The target, a ribosomal subunit interface protein from Vibrio, has the sequence: MQITSMHVDITPSMKTLIEEKFAHIQGHFHSIDQEKCHIIYHESYRLFEVELTVHLDHEQLFTKKSNATFAIALQEATQAVLHSLEKHKTKLSTKHQNHHHNEPM

The starting design, a 90-residue minibinder, has the sequence: SEDFYSNITEEEAEEYADKFKKKLGIDDIEELFQFVRDNYYQLELELEEFEEELKKEKGSKEYKAYKEAVEQLYELFSVYFYYLKKKENQ

The site centers on the target's N67, the A68–T69 loop and the following helix, which carries F70, A71, I72, Q75 and E76. Target residues S13, L17 and R46 complete it, and three binder helices supply the contacts. All structures here are computed, and each effect on binding is a judgment drawn from a structure prediction model's rating of the interface, not a measurement.

## Y66L

What happens when Y66L replaces a tyrosine on the binder's third helix? The mutant ranks about the same, and the starting design stays. Y66 hydrogen-bonds to target R46 and rests against it, whereas leucine only grazes it. This suggests that the hydrogen bond is dispensable in the starting design.

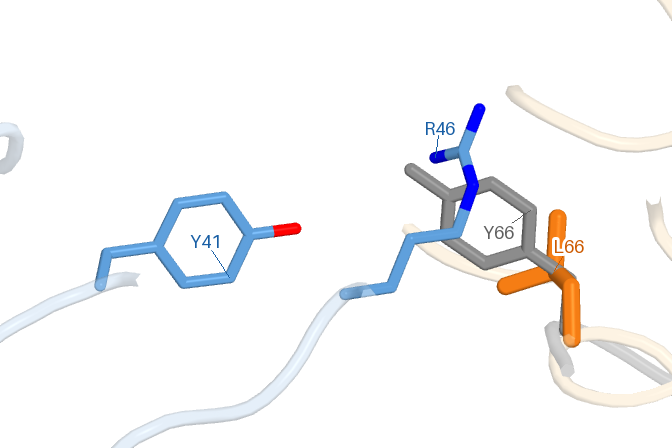
Binder swap Y66L near target Y41 and R46, with the old side chain gray, the new one orange and target residues blue. Throughout, dashed lines are the polar contacts of just the one model drawn; a bond that most other predictions lack is treated as absent in the text.

## K23Q, L45N and F50Q

How does the binder fare with K23Q on its first helix and L45N and F50Q on its second? The modelled interface improves, and all three swaps are carried forward. Position 23 trades a salt bridge with target E76 for a hydrogen bond, and position 45 loses a faint contact with target S13. Where F50 lay against target T69, Q50 hydrogen-bonds to it and to the backbone of A68, so an amide may suit this loop's polar groups better than a ring. Binder L24 also gains a backbone hydrogen bond to target Q75, and binder E57 a salt bridge with target R46. No single swap can be given the credit.

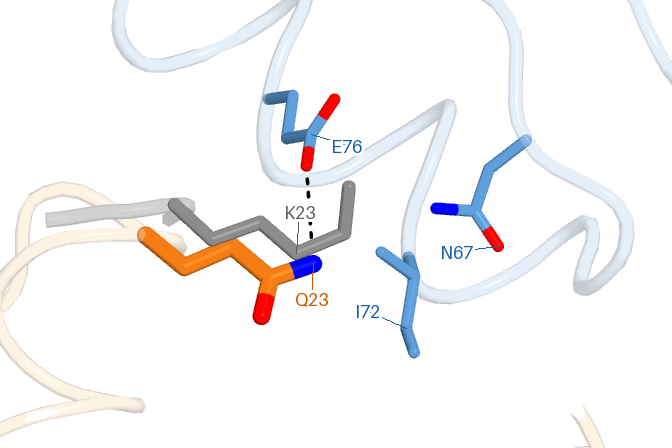
Binder swap K23Q with target N67, I72 and E76.

## E46K

What does E46K, a charge reversal on the binder's second helix, do? It brings a large predicted loss and is dropped. E46 sits against target T69 and F70 and hydrogen-bonds to the backbone of F70 and A71. With lysine, the binder cannot be placed reliably. Backbone NH groups are exposed at the start of a helix, and a carboxylate can accept their hydrogen bonds while lysine cannot, which probably explains the loss.

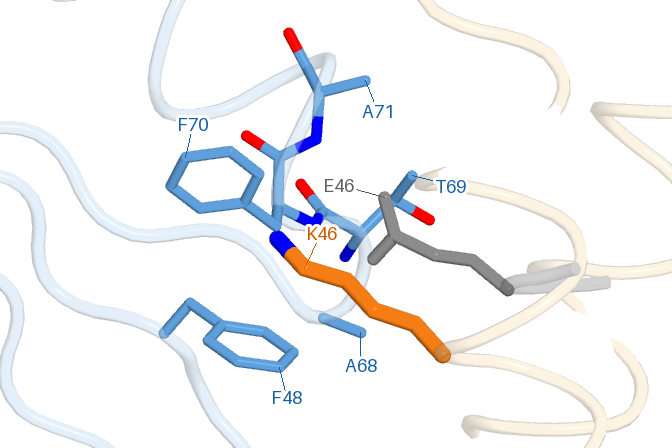
Binder swap E46K, laid onto the earlier pose, with target F48, A68, T69, F70 and A71.

## N45L

Does it matter if N45L restores the binder's original leucine? The mutant ranks better and becomes the best design so far. Neither side chain touches the target consistently, so direct contacts do not explain this, though leucine's greater preference for helices may steady the segment bearing E46. Elsewhere, binder Q72 gains a hydrogen bond to target N67 and contact with I72, while the L24 backbone bond and E57 salt bridge disappear.

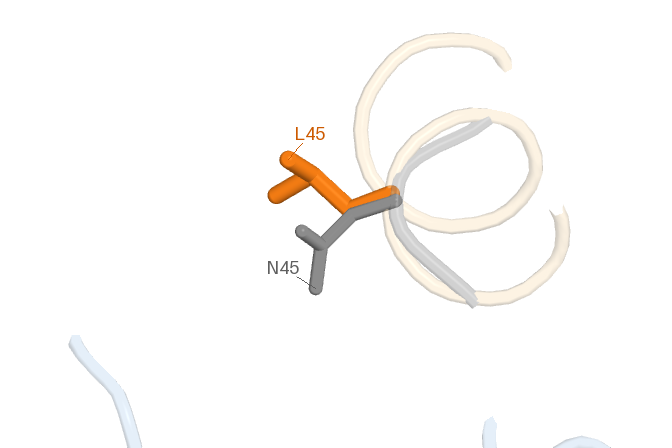
Binder swap N45L, with no target residue near enough to draw.

## F35L

What follows when F35L puts a smaller hydrophobic residue on the binder's second helix? The modelled interface deteriorates sharply, so F35 stays. Both side chains lie against target Q75, but the surroundings shift. Binder L24 moves from target Q75 to E76, binder N39 gains hydrogen bonds to target K21 and Q75, and binder Q50 and Q72 lose theirs to target A68 and N67, respectively. The ring's bulk may set how the binder sits on the target helix.

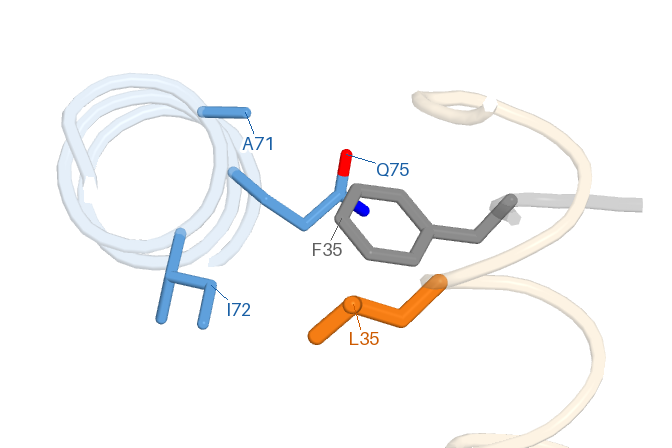
Binder swap F35L with target A71, I72 and Q75.

## Q50F and Q72L

What if Q50F and Q72L make two binder glutamines hydrophobic? The pair is predicted to be very damaging and is discarded. Q50 hydrogen-bonds to target A68 and T69, and Q72, on the third helix, to target N67. Neither replacement can make those bonds, and no dependable pose emerges. This stretch of target seems to favor polar partners, although the two effects cannot be separated.

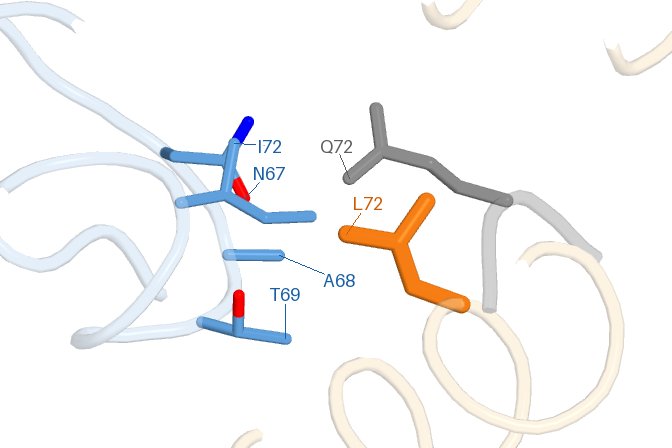
Binder swap Q72L with target N67, A68, T69 and I72.

## L24N, G25N and E46H

How do L24N in the binder's first helix, G25N in the adjoining loop and E46H work together? The mutant ranks far worse and is set aside. Beforehand, L24 leans on target Q75 and G25 skims target Q79. Afterward, the binder's placement is uncertain. Histidine lacks the carboxylate that meets the target backbone, a plausible cause, but either asparagine could contribute.

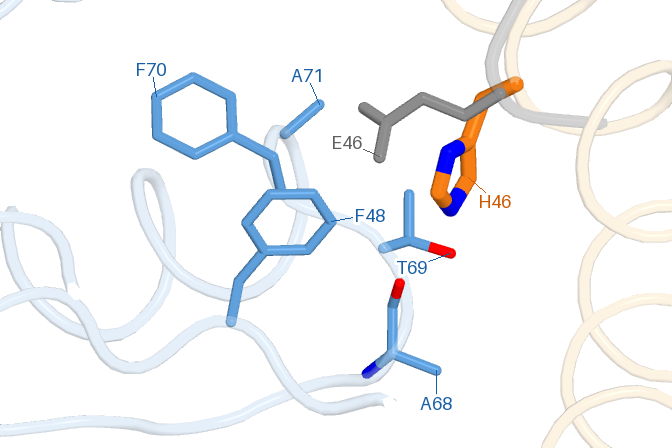
Binder swap E46H, overlaid on the earlier pose, with target F48, A68, T69, F70 and A71.

## L24Q and D38A

What comes of pairing L24Q with D38A on the binder's second helix? The result is a large predicted loss, and neither swap is kept. No convincing pose is found even though E46 is intact. Since D38 has only marginal contact with target L17, while L24 rests on target Q75, making position 24 polar may be the greater problem. The pairing leaves that unproven.

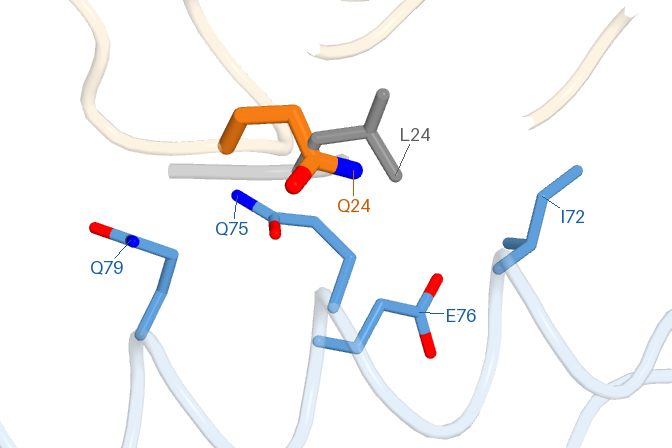
Binder swap L24Q, laid onto the earlier pose, with target I72, Q75, E76 and Q79.

## I26V and E46Y

Where does the binder stand with the loop swap I26V plus E46Y? It ranks far worse, and both are dropped. I26 only brushes target Q75, whereas E46 engages the backbone of target F70 and A71. The mutant has no reliable pose to inspect, but a bulky, neutral ring in place of that carboxylate seems likelier to disrupt it than a trimmed loop residue.

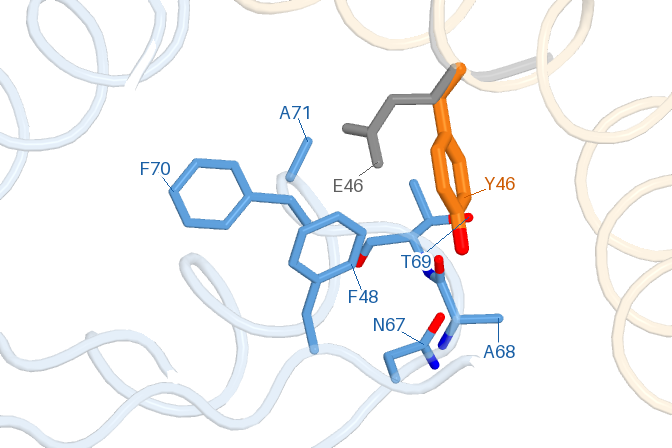
Binder swap E46Y, overlaid on the earlier pose, with target F48, N67, A68, T69, F70 and A71.

## E46V and Y66N

What is the effect of binder swaps E46V and Y66N? The modelled interface deteriorates greatly, so the best design so far stands. The binder adopts a different pose, with V46 against target R46 and N66 making no lasting contact where tyrosine held that arginine. Valine's side chain cannot hydrogen-bond to the target backbone, which may free the binder to settle differently.

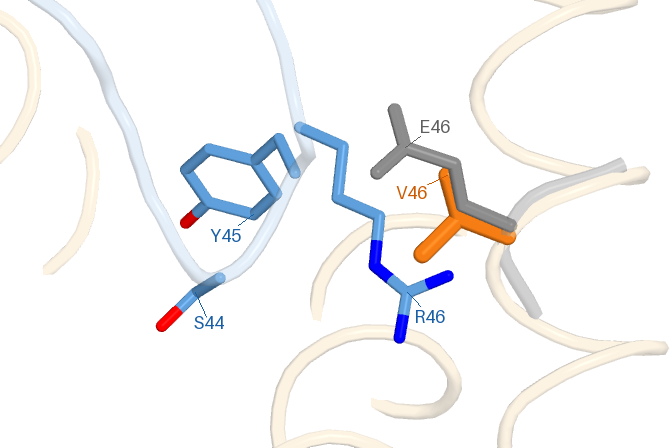
Binder swap E46V, with the old binder laid onto the new pose, beside target S44, Y45 and R46.

## D38L, E46R and Q50V

How does the binder's second helix take D38L, E46R and Q50V? The combination is predicted to be severely damaging and is not kept. D38 hardly reaches target L17, but E46 and Q50 together hydrogen-bond along target residues 68 to 71. Neither an arginine nor a valine side chain accepts hydrogen bonds, which could be why the complex can no longer be modelled with confidence.

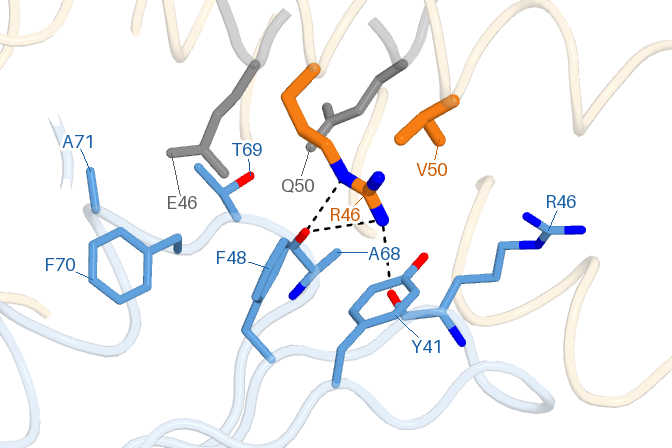
Binder swaps E46R and Q50V with target Y41, R46, F48, A68, T69, F70 and A71.

## Y66E and L76F

What do Y66E and L76F do on the binder's third helix? They give a large predicted loss and are discarded. Despite its opposite charge, E66 does not take over tyrosine's contact with target R46. F76 presses on target I72, which leucine scarcely reached. Binder I26, F35 and E57 gain contacts with target Q79, I72 and R46, respectively, but binder Q72 loses its bond to target N67. Added contacts need not mean a better fit, and either swap could be responsible.

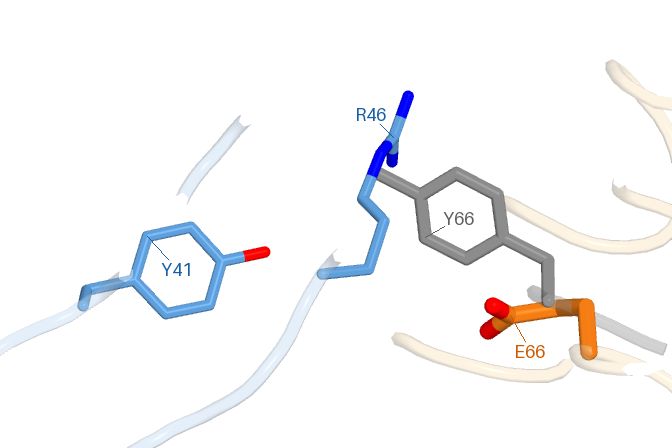
Binder swap Y66E with target Y41 and R46.

## E46D

What happens when E46D shortens the binder's side chain but keeps its charge? The mutant ranks far worse, and glutamate stays. Aspartate retains the contacts with target T69 and F70 and the backbone bonds to F70 and A71, so local contacts do not explain the drop. Farther off, binder Q72 lets go of target N67 and I72, and binder L24 meets I72. The shorter reach may pull the binder out of alignment.

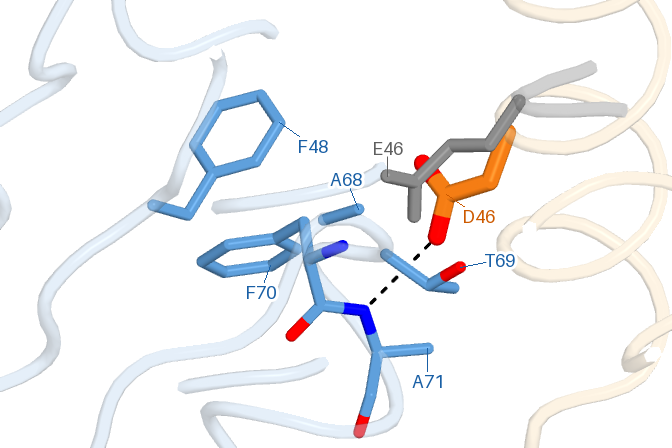
Binder swap E46D with target F48, A68, T69, F70 and A71.

## L24Y and A65E

How does the binder respond to L24Y together with A65E on its third helix? The modelled interface deteriorates markedly, and neither swap is retained. Y24 lies on target I72 instead of Q75, and binder Q72 loses its hold on target N67 and I72. Position 65 has no consistent contact in either design, so crowding by the tyrosine is a reasonable but unconfirmed explanation.

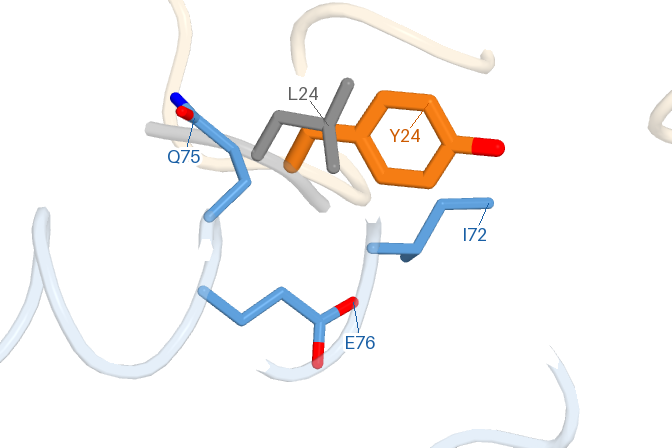
Binder swap L24Y with target I72, Q75 and E76.

## E53Q

Does removing a charge from the binder's second helix with E53Q change anything? The swap is predicted to be tolerated, with about the same ranking, and is not adopted. Neither residue stays in touch with the target, which fits a position that contributes little to the interface.

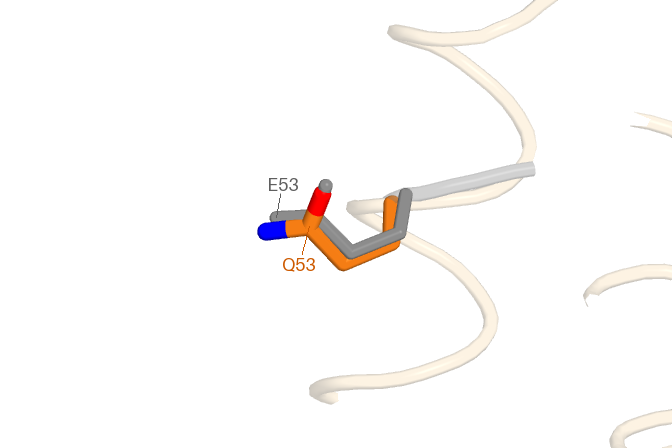
Binder swap E53Q, with no target residue close enough to show.

## F35N and E46M

What results from F35N and E46M on the binder's second helix? There is a large predicted loss, and both are dropped. The ring against target Q75 and the carboxylate at target F70 and A71 go at once, leaving no trustworthy pose. Methionine has roughly glutamate's length but no charge, and asparagine is small and polar, so both swaps may contribute.

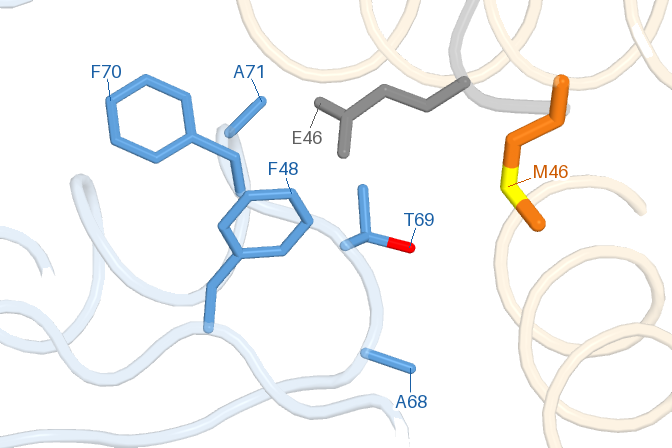
Binder swap E46M, laid onto the earlier pose, with target F48, A68, T69, F70 and A71.

## I26L and Y40E

How do I26L in the binder's loop and Y40E on its second helix play out? The pair is predicted to be advantageous and gives the new best design so far. Position 26 still only grazes target Q75, and position 40 has no regular target contact before or after. Binder L24, however, regains its backbone hydrogen bond to Q75. A subtle adjustment of the loop might allow this, but neither swap is tested alone.

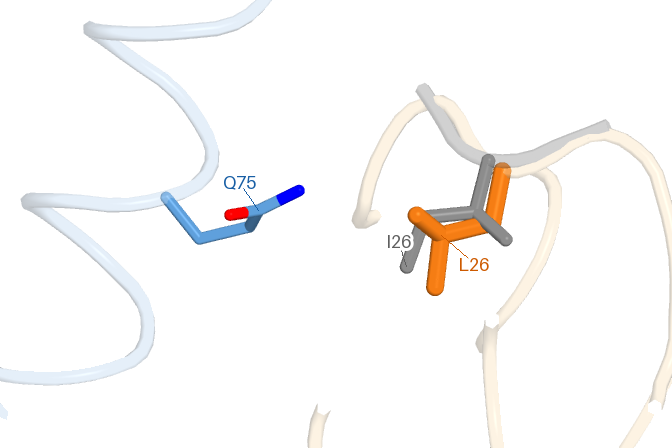
Binder swap I26L with target Q75.

## Q23I

What does Q23I do on the binder's first helix? The mutant ranks worse, so glutamine stays. Isoleucine touches target E76 but cannot hydrogen-bond to it, presumably leaving that carboxylate with a poorer partner. Binder L26, F35 and Q42 gain contacts with target Q79, I72 and A71, respectively, while L24 loses its backbone bond to target Q75 and Q72 parts from target N67 and I72.

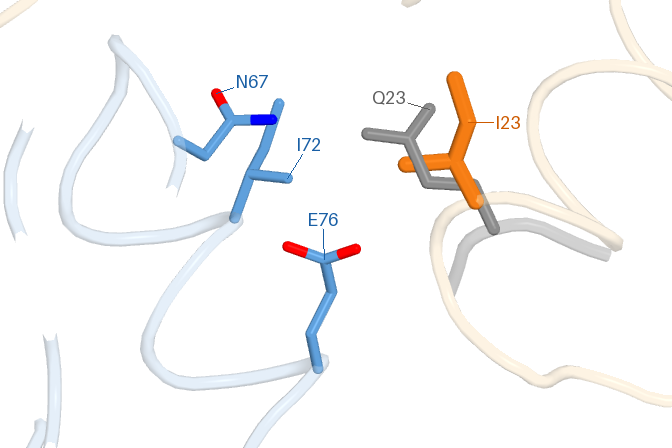
Binder swap Q23I with target N67, I72 and E76.

## What does this target want from a binder?

The best design overall carries K23Q, I26L, Y40E and F50Q, and ranks far better than the start: SEDFYSNITEEEAEEYADKFKKQLGLDDIEELFQFVRDNEYQLELELEEQEEELKKEKGSKEYKAYKEAVEQLYELFSVYFYYLKKKENQ

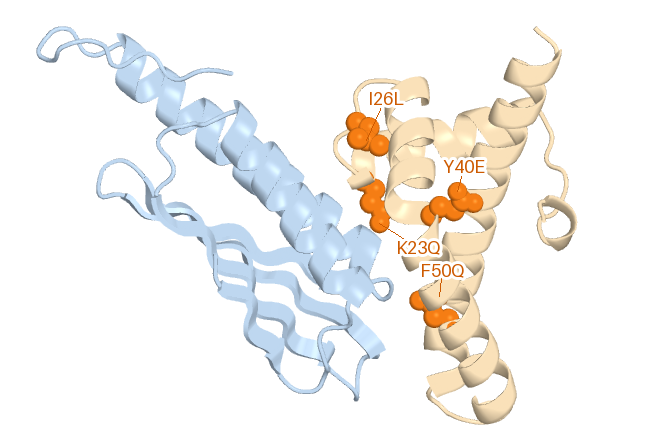
The whole final complex, with the target pale blue, the binder pale orange and side chains that differ from the start as orange spheres.

The predictions most clearly favor glutamate at binder position 46, accepting backbone hydrogen bonds from target F70 and A71. Every mutant that replaces it ranks far worse, including the single swap to aspartate, so both charge and reach appear to matter.

Around it, they favor glutamines at binder positions 23, 50 and 72, bonding respectively to target E76, the A68–T69 loop and N67, though only position 23 is tested alone. Against target Q75 they favor phenylalanine at binder position 35 and, judging from combined swaps, leucine at 24. Leucine also outranks asparagine at 45 without a steady target contact.

Binder Y41 and Q42 meet target S13, Q42 also meets L17, and binder L43 and L73 cover target A71 and T69, but none of these is varied. Binder A65 and Y66 lie against target R46, with leucine tolerated at 66 in the starting design.

The predictions argue against replacing E46, shrinking F35, making L24 polar or bulky, or trading the hydrogen-bonding glutamines for hydrophobic residues. They also disfavor changes that add packing while breaking hydrogen bonds elsewhere, especially the one from binder Q72 to target N67.